Mutations in a minibinder against a Kineococcus PPOX class F420-dependent oxidoreductase

The target is a PPOX class F420-dependent oxidoreductase from Kineococcus.

Target sequence: MTTSPSAQDLLAATSYVLLTTFRKDGRAVPTPIWVAPMDGRMVAYTGADSGKVKRIRRDGRVLLAPCTARGKPLGDSVEGRATLLAPEDVPAVRAAVAAKYGLVYRLFAVGQRLAGLVGRGHADDASAALELRVGASGAA

Starting binder sequence: DDDDEDTAASLVRQLAFFGEAAHRFVFYGGDYDDVDTSVLPSRLRRMYLDDDFSIEAFARELQRRIERYLQ

Predicted complex (target, then binder):
């Protein structure tokens, strides 16, 4: 049995990952994201109408690095690929994220519901699920 | 702004703030131009405005306040 974590295992365990996606003109757009391990994969969910999802639909090439909540890099970027998962996968991915973040996630989820109830919220935000794989994206 | 004065309504506002702020950080890359921090007690406001803002530390302080209220 292996005892050494892979680069992907290390990233899946870190608190935040800086996910860098690319605009059509090639400009890099780094954003922090929550990630979680799920069945040997690294997964995330995010806003379905976010810029990162739009960019990934066009081009799944990404960079991945550990980061702070505000997106300050804490280590070197590695090349990777992001793939949009089916909408049916969102509940399982959300559960994996909830399992990783524990109380922080629960307070966040309650807070989101309360924000919606007081008229401040974005209660209609749809989620999209992503798989993130570490590895060179250059094979054409 | 008084730690001794948390009410149910005050805690609801603090939780709502946390949900909105963490959502913006995690899902949309941290756009906060119009976030109203005046709803926060001074300790949470200082934590949020710190250059080294930590979502985990903020959540832990909020948990402490909830637990104190419920004792």
């Amino acid at each position: 049995m292996t005892t050494s974590p892979s680069a992907q295992d290390l990233l899946a365990a870190t608190s935040y990952v800086l996910l860098t996606t690319f605009r059509k003109d090639g400009r890099a757009v780094p954003t922090p994201i929550w990630v979680a391990p799920m069945d040997g994969r690294m997964v995330a969910y995010t806003g379905a109408d976010s810029g990162k999802v739009k960019r990934i639909r066009r081009d799944g090439r990404v960079l991945l690095a550990p980061c702070t909540a505000r997106g300050k890099p804490l280590g070197d970027s590695v090349e990777g690929r992001a793939t949009l998962l089916a909408p049916e996968d969102v509940p399982a991915v959300r559960a994996a994220v909830a399992a990783k973040y524990g109380l922080v996630y629960r307070l966040f989820a309650v807070g989101q519901r309360l924000a919606g109830l007081v008229g401040r919220g974005h209660a209609d935000d749809a989620s999209a699920a992503l798989e993130l794989r570490v590895g060179a994206s250059g094979a054409a | 702004d008084d730690d001794d004065e948390d009410t149910a309504a005050s805690l609801v506002r603090q939780l709502a703030f946390f949900g909105e702020a963490a959502h913006r950080f995690v899902f949309y890359g941290g756009d906060y131009d119009d976030v109203d921090t005046s709803v926060l007690p001074s300790r949470l406001r200082r934590m949020y405005l710190d250059d080294d803002f930590s979502i985990e530390a903020f959540a832990r302080e909020l948990q402490r306040r909830i637990e104190r209220y419920l004792q």

All structures and binding outcomes described here come from prediction, and none has been measured.

If the mutation A59Q were made in helix 3 of the starting binder, the initial reference, binding would probably be severely compromised. A59 rests against target V104, whereas the glutamine design cannot be placed on the target with confidence. A longer, polar side chain may fit poorly against this hydrophobic spot.

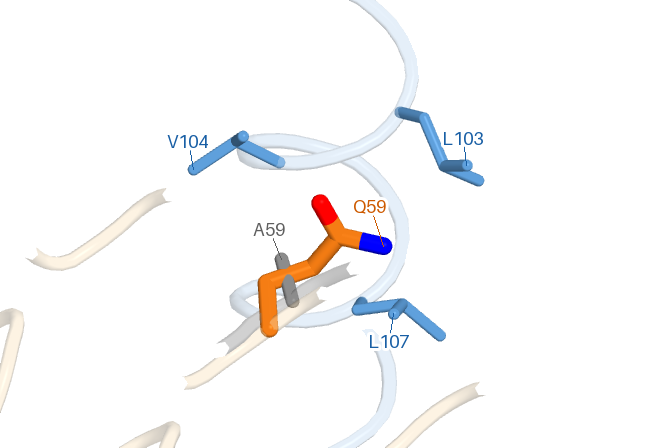
Binder mutation A59Q, with the old side chain in gray, the new one in orange and target L103, V104 and L107 in blue. Dashes in these pictures mark polar contacts in a single prediction; the text follows the consensus of the predictions, so the two can differ.

Applied to the reference, F25H in helix 1 is predicted to be binding-neutral and is not kept. F25 lies against target R70, while histidine only grazes target P32, A69 and R70. Shifts elsewhere, including a new hydrogen bond from binder E56 to target S15, may offset the looser packing.

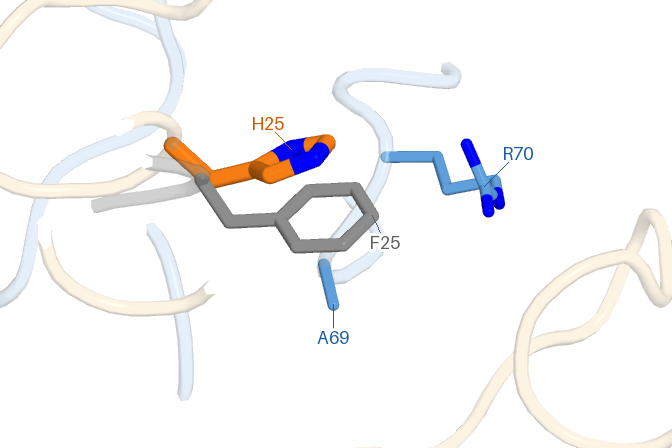
Binder mutation F25H, with target A69 and R70.

The design with F18M in helix 1 is predicted to underperform the reference. F18 contacts L107 and F108 on a target helix; methionine keeps L107 and reaches V104 but gives up F108. The flat aromatic ring probably covers this patch better than a flexible chain does.

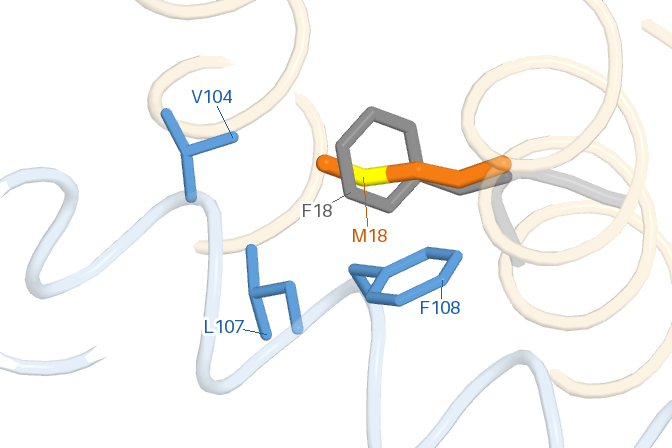
Binder mutation F18M, with target V104, L107 and F108.

If F17Y were made in helix 1, binding would be expected to weaken. Neither phenylalanine nor tyrosine touches the target consistently here, so the contacts do not explain the cost of the added hydroxyl.

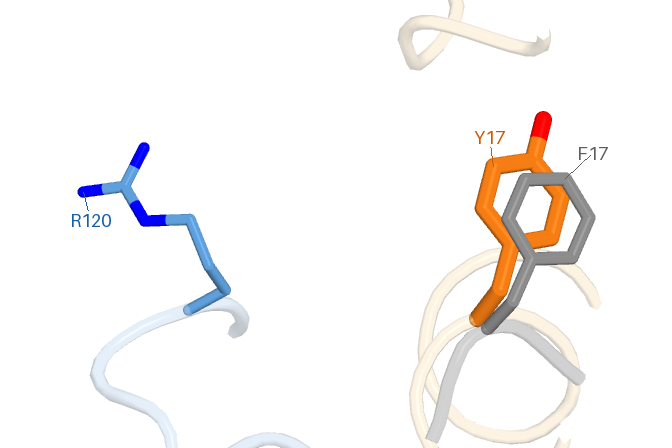
Binder mutation F17Y, with target R120.

Introduced into helix 1, G19N disfavors predicted binding. Glycine skims target F108, G111 and Q112. Asparagine packs against the first two and hydrogen-bonds to Q112 and the F108 backbone. However, binder H23 loses its own hydrogen bond to Q112, and binder A16 and F53 lose contact with target L114 and R70, respectively. Making room for a side chain here may cost more than its new bonds return.

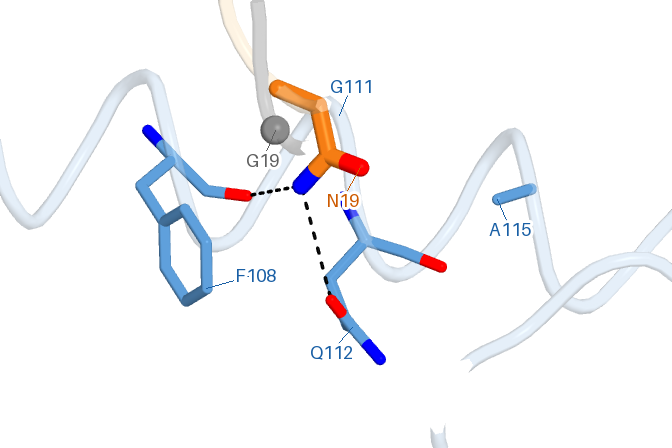
Binder mutation G19N, with target F108, G111, Q112 and A115.

The design with E56P in helix 3 falls short of the reference in predicted binding. Both residues contact target V104, but with proline, binder F27 trades target F108 for G47 and binder Y28 leaves target S50. Proline's constrained backbone may alter how the binder sits.

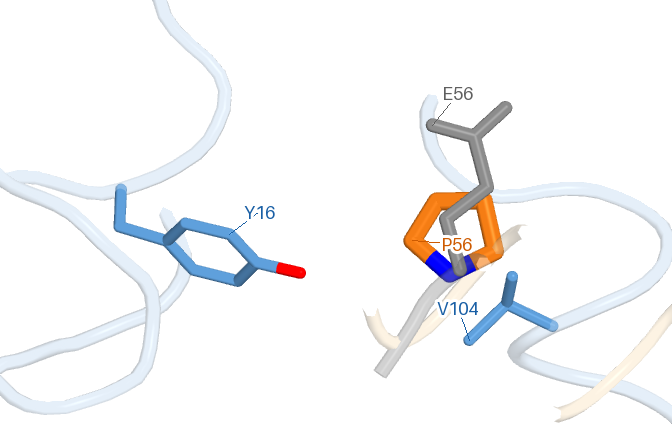
Binder mutation E56P, with target Y16 and V104.

If V26F were made in helix 1, binding would be expected to improve. Valine reaches only target W34, whereas phenylalanine also meets target Y16, P32, I33 and A69. The larger ring appears to fill a mostly hydrophobic site that valine leaves partly empty. Binder F25 also gains target P32, although binder H23 loses a hydrogen bond to target D125. This design becomes the reference.

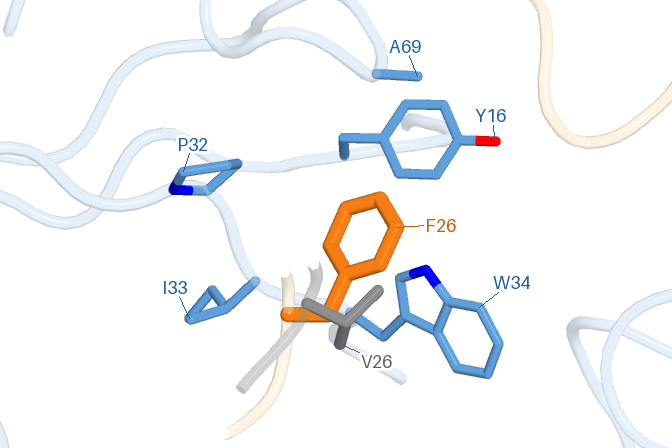
Binder mutation V26F, with target Y16, P32, I33, W34 and A69.

Applied to the new reference, A59F strongly disfavors predicted binding. Alanine fits against target V104, but with phenylalanine no reliable binding arrangement emerges. Since both a polar chain and a hydrophobic ring fare badly here, limited space is a likelier cause than polarity alone.

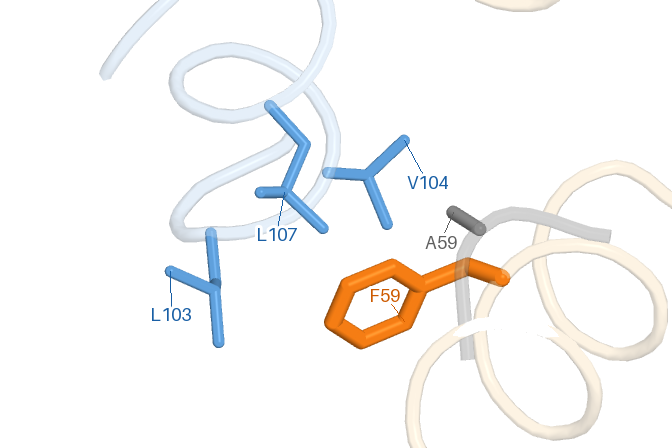
Binder mutation A59F, with target L103, V104 and L107.

The design with Q14M in helix 1 is predicted to outbind the reference. Neither residue holds a stable contact with the target, so the effect seems indirect. Farther along the helix, binder H23 and F27 gain packing against target D125 and G47, respectively, and the backbone of binder F26 hydrogen-bonds to target K52. How methionine brings this about is unclear. Q14M joins V26F in the reference.

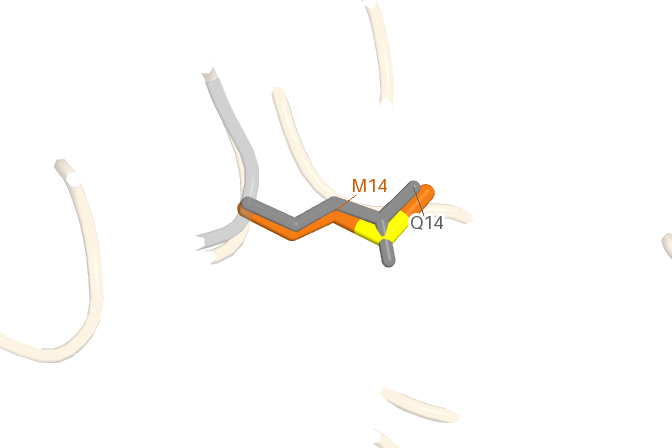
Binder mutation Q14M, with no target residue near enough to be drawn.

If A22I were added in helix 1, binding would be expected to strengthen. Alanine touches target F108 alone, while isoleucine spans target W34 and F108. Extra hydrophobic bulk between these aromatic residues plausibly outweighs losses elsewhere, including a hydrogen bond from the binder F27 backbone to target K52. Binder Y32 also gains a hydrogen bond to the backbone of target A69. A22I is carried forward with Q14M and V26F.

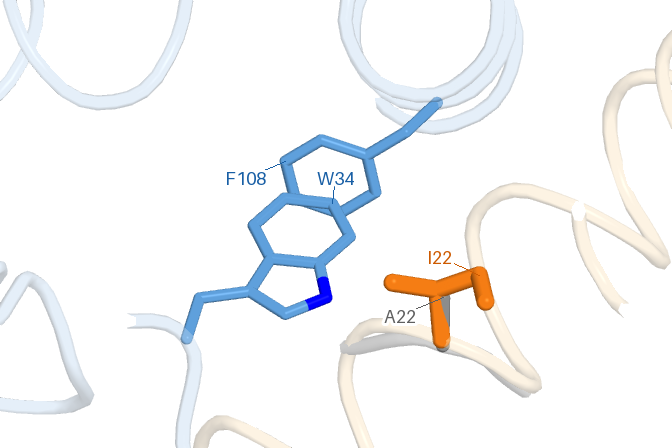
Binder mutation A22I, with target W34 and F108.

On this reference, A59L is predicted to disfavor binding. Alanine now sits against target L103 and V104, and leucine shifts to V104 and L107. Binder L62 loses its own contact with L107, and the hydrogen bond from the binder F26 backbone to target K52 disappears, although binder F27 regains one. The larger side chain seems to displace existing packing more than add to it.

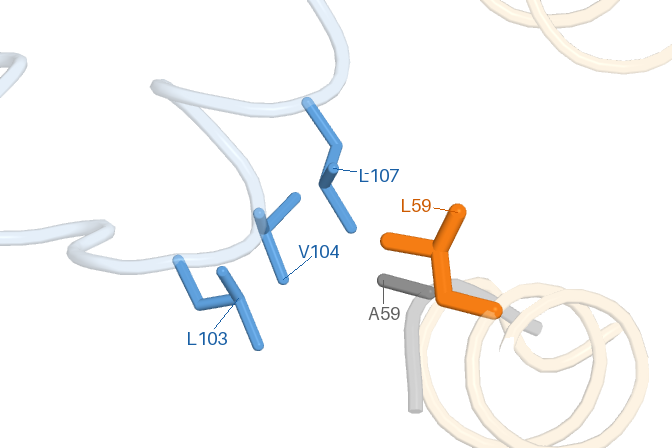
Binder mutation A59L, with target L103, V104 and L107.

The design with E56Q roughly matches the reference in predicted binding and is not retained. Glutamine settles against target V104, which glutamate only brushes in this reference, while binder F53 loses contact with target R70. The negative charge at this position appears dispensable.

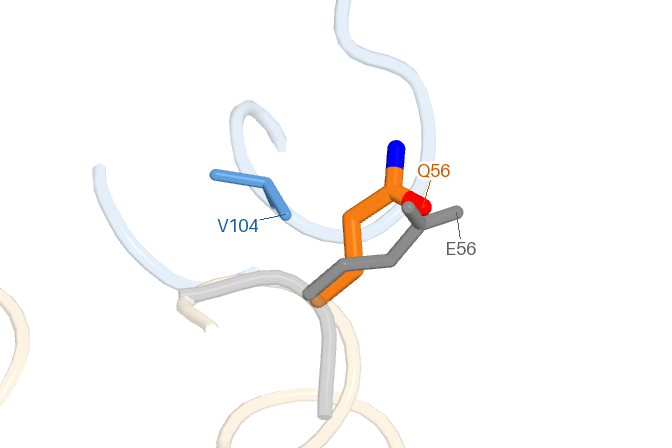
Binder mutation E56Q, with target V104.

If A59P were made, predicted binding would fall sharply. Proline keeps alanine's contact with target V104 but not L103. Across the interface, binder F26 loses its backbone hydrogen bond to target T46, and binder F27 no longer packs against target G47. Proline lacks the amide hydrogen that a helix relies on, so it may distort helix 3 despite its modest size.

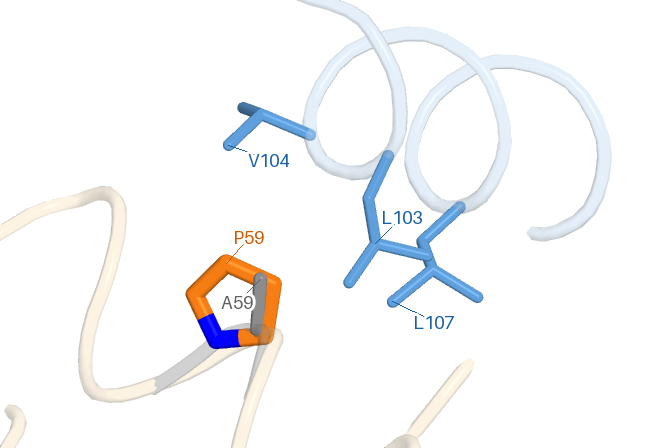
Binder mutation A59P, with target L103, V104 and L107.

Applied to helix 1, V12H is about neutral for predicted binding, and the reference stands. Histidine lies against target L114 as valine does, while binder H23 moves from target Q112 to L117. This contact seems to tolerate a more polar side chain.

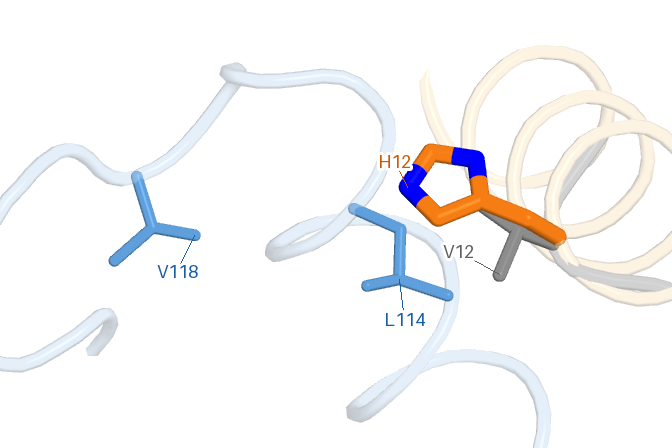
Binder mutation V12H, with target L114 and V118.

The design with F27W in helix 1 is predicted to bind about as well as the reference and is not adopted. Both rings contact target W34, Y45, T46, G47 and F108, and the backbone hydrogen bond to T46 persists. Tryptophan adds a hydrogen bond to target S127 but loses the one between its backbone and that of G47, which may be an even exchange.

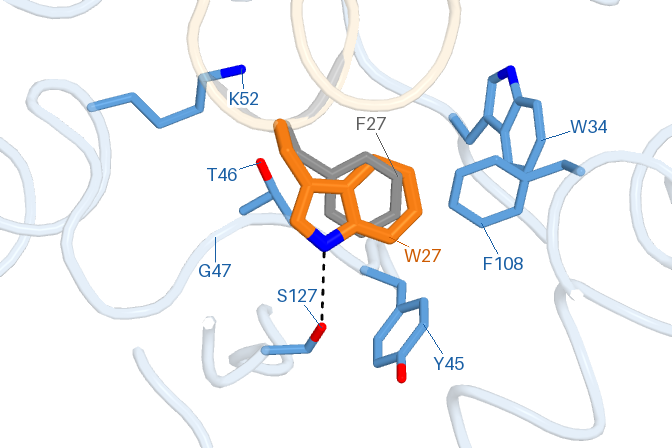
Binder mutation F27W, with target W34, Y45, T46, G47, K52, F108 and S127.

If F18N were made, binding would be expected to suffer greatly. In this reference F18 covers target V104, L107 and F108, whereas asparagine scarcely reaches the latter two. Binder F26 also loses its backbone hydrogen bonds to target T46 and K52. A short polar residue probably removes a hydrophobic anchor that helps seat helix 1.

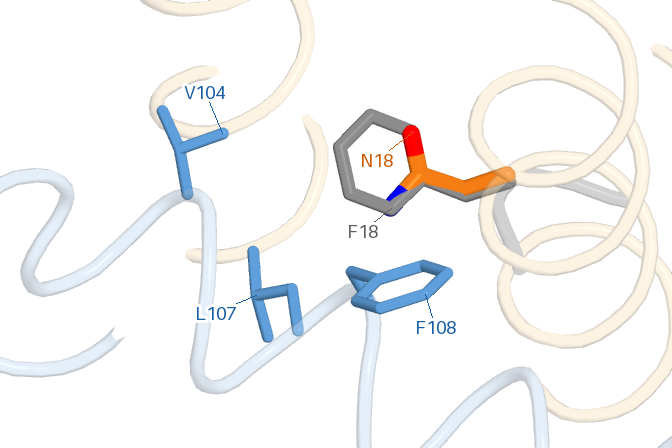
Binder mutation F18N, with target V104, L107 and F108.

The best design overall carries Q14M, A22I and V26F. It is predicted to bind far better than the starting binder, and its interface is modelled with confidence.

Final binder sequence: DDDDEDTAASLVRMLAFFGEAIHRFFFYGGDYDDVDTSVLPSRLRRMYLDDDFSIEAFARELQRRIERYLQ

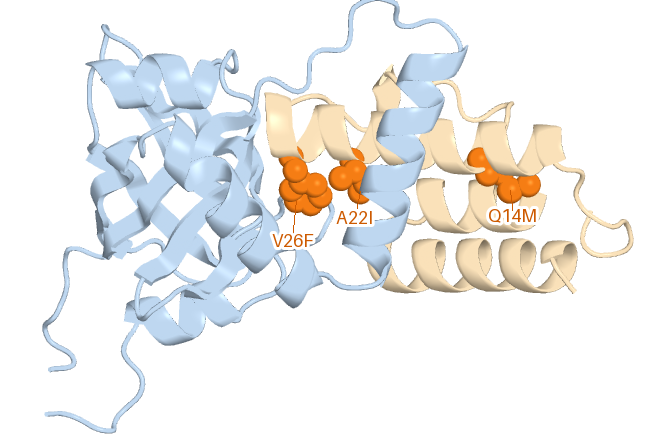
The final complex, with the target in pale blue, the binder in pale orange and the side chains changed by Q14M, A22I and V26F as orange spheres.

The predictions favor a binder whose helix 1 presents large hydrophobic side chains to both the target helix bearing F108 and the strands around W34. On the binder, this means phenylalanine at 18 against target V104, L107 and F108; isoleucine at 22 bridging target W34 and F108; phenylalanine at 26 against target Y16 and P32 to W34; and phenylalanine or tryptophan at 27 beside target Y45 to G47. Backbone hydrogen bonds from binder 26 and 27 to the target's T46 to K52 segment accompany this packing. Methionine is favored at binder position 14, though it makes no steady target contact.

In binder helix 3, alanine at 59 is preferred to every replacement tried, suggesting that target L103 and V104 call for a small, helix-compatible partner. The binder tolerates histidine at 12 or 25 and glutamine at 56, without gain. The predictions argue against bulk at 59, proline at 56 or 59, loss of the ring at 18, tyrosine at 17, and asparagine in place of G19, even though it forms new hydrogen bonds.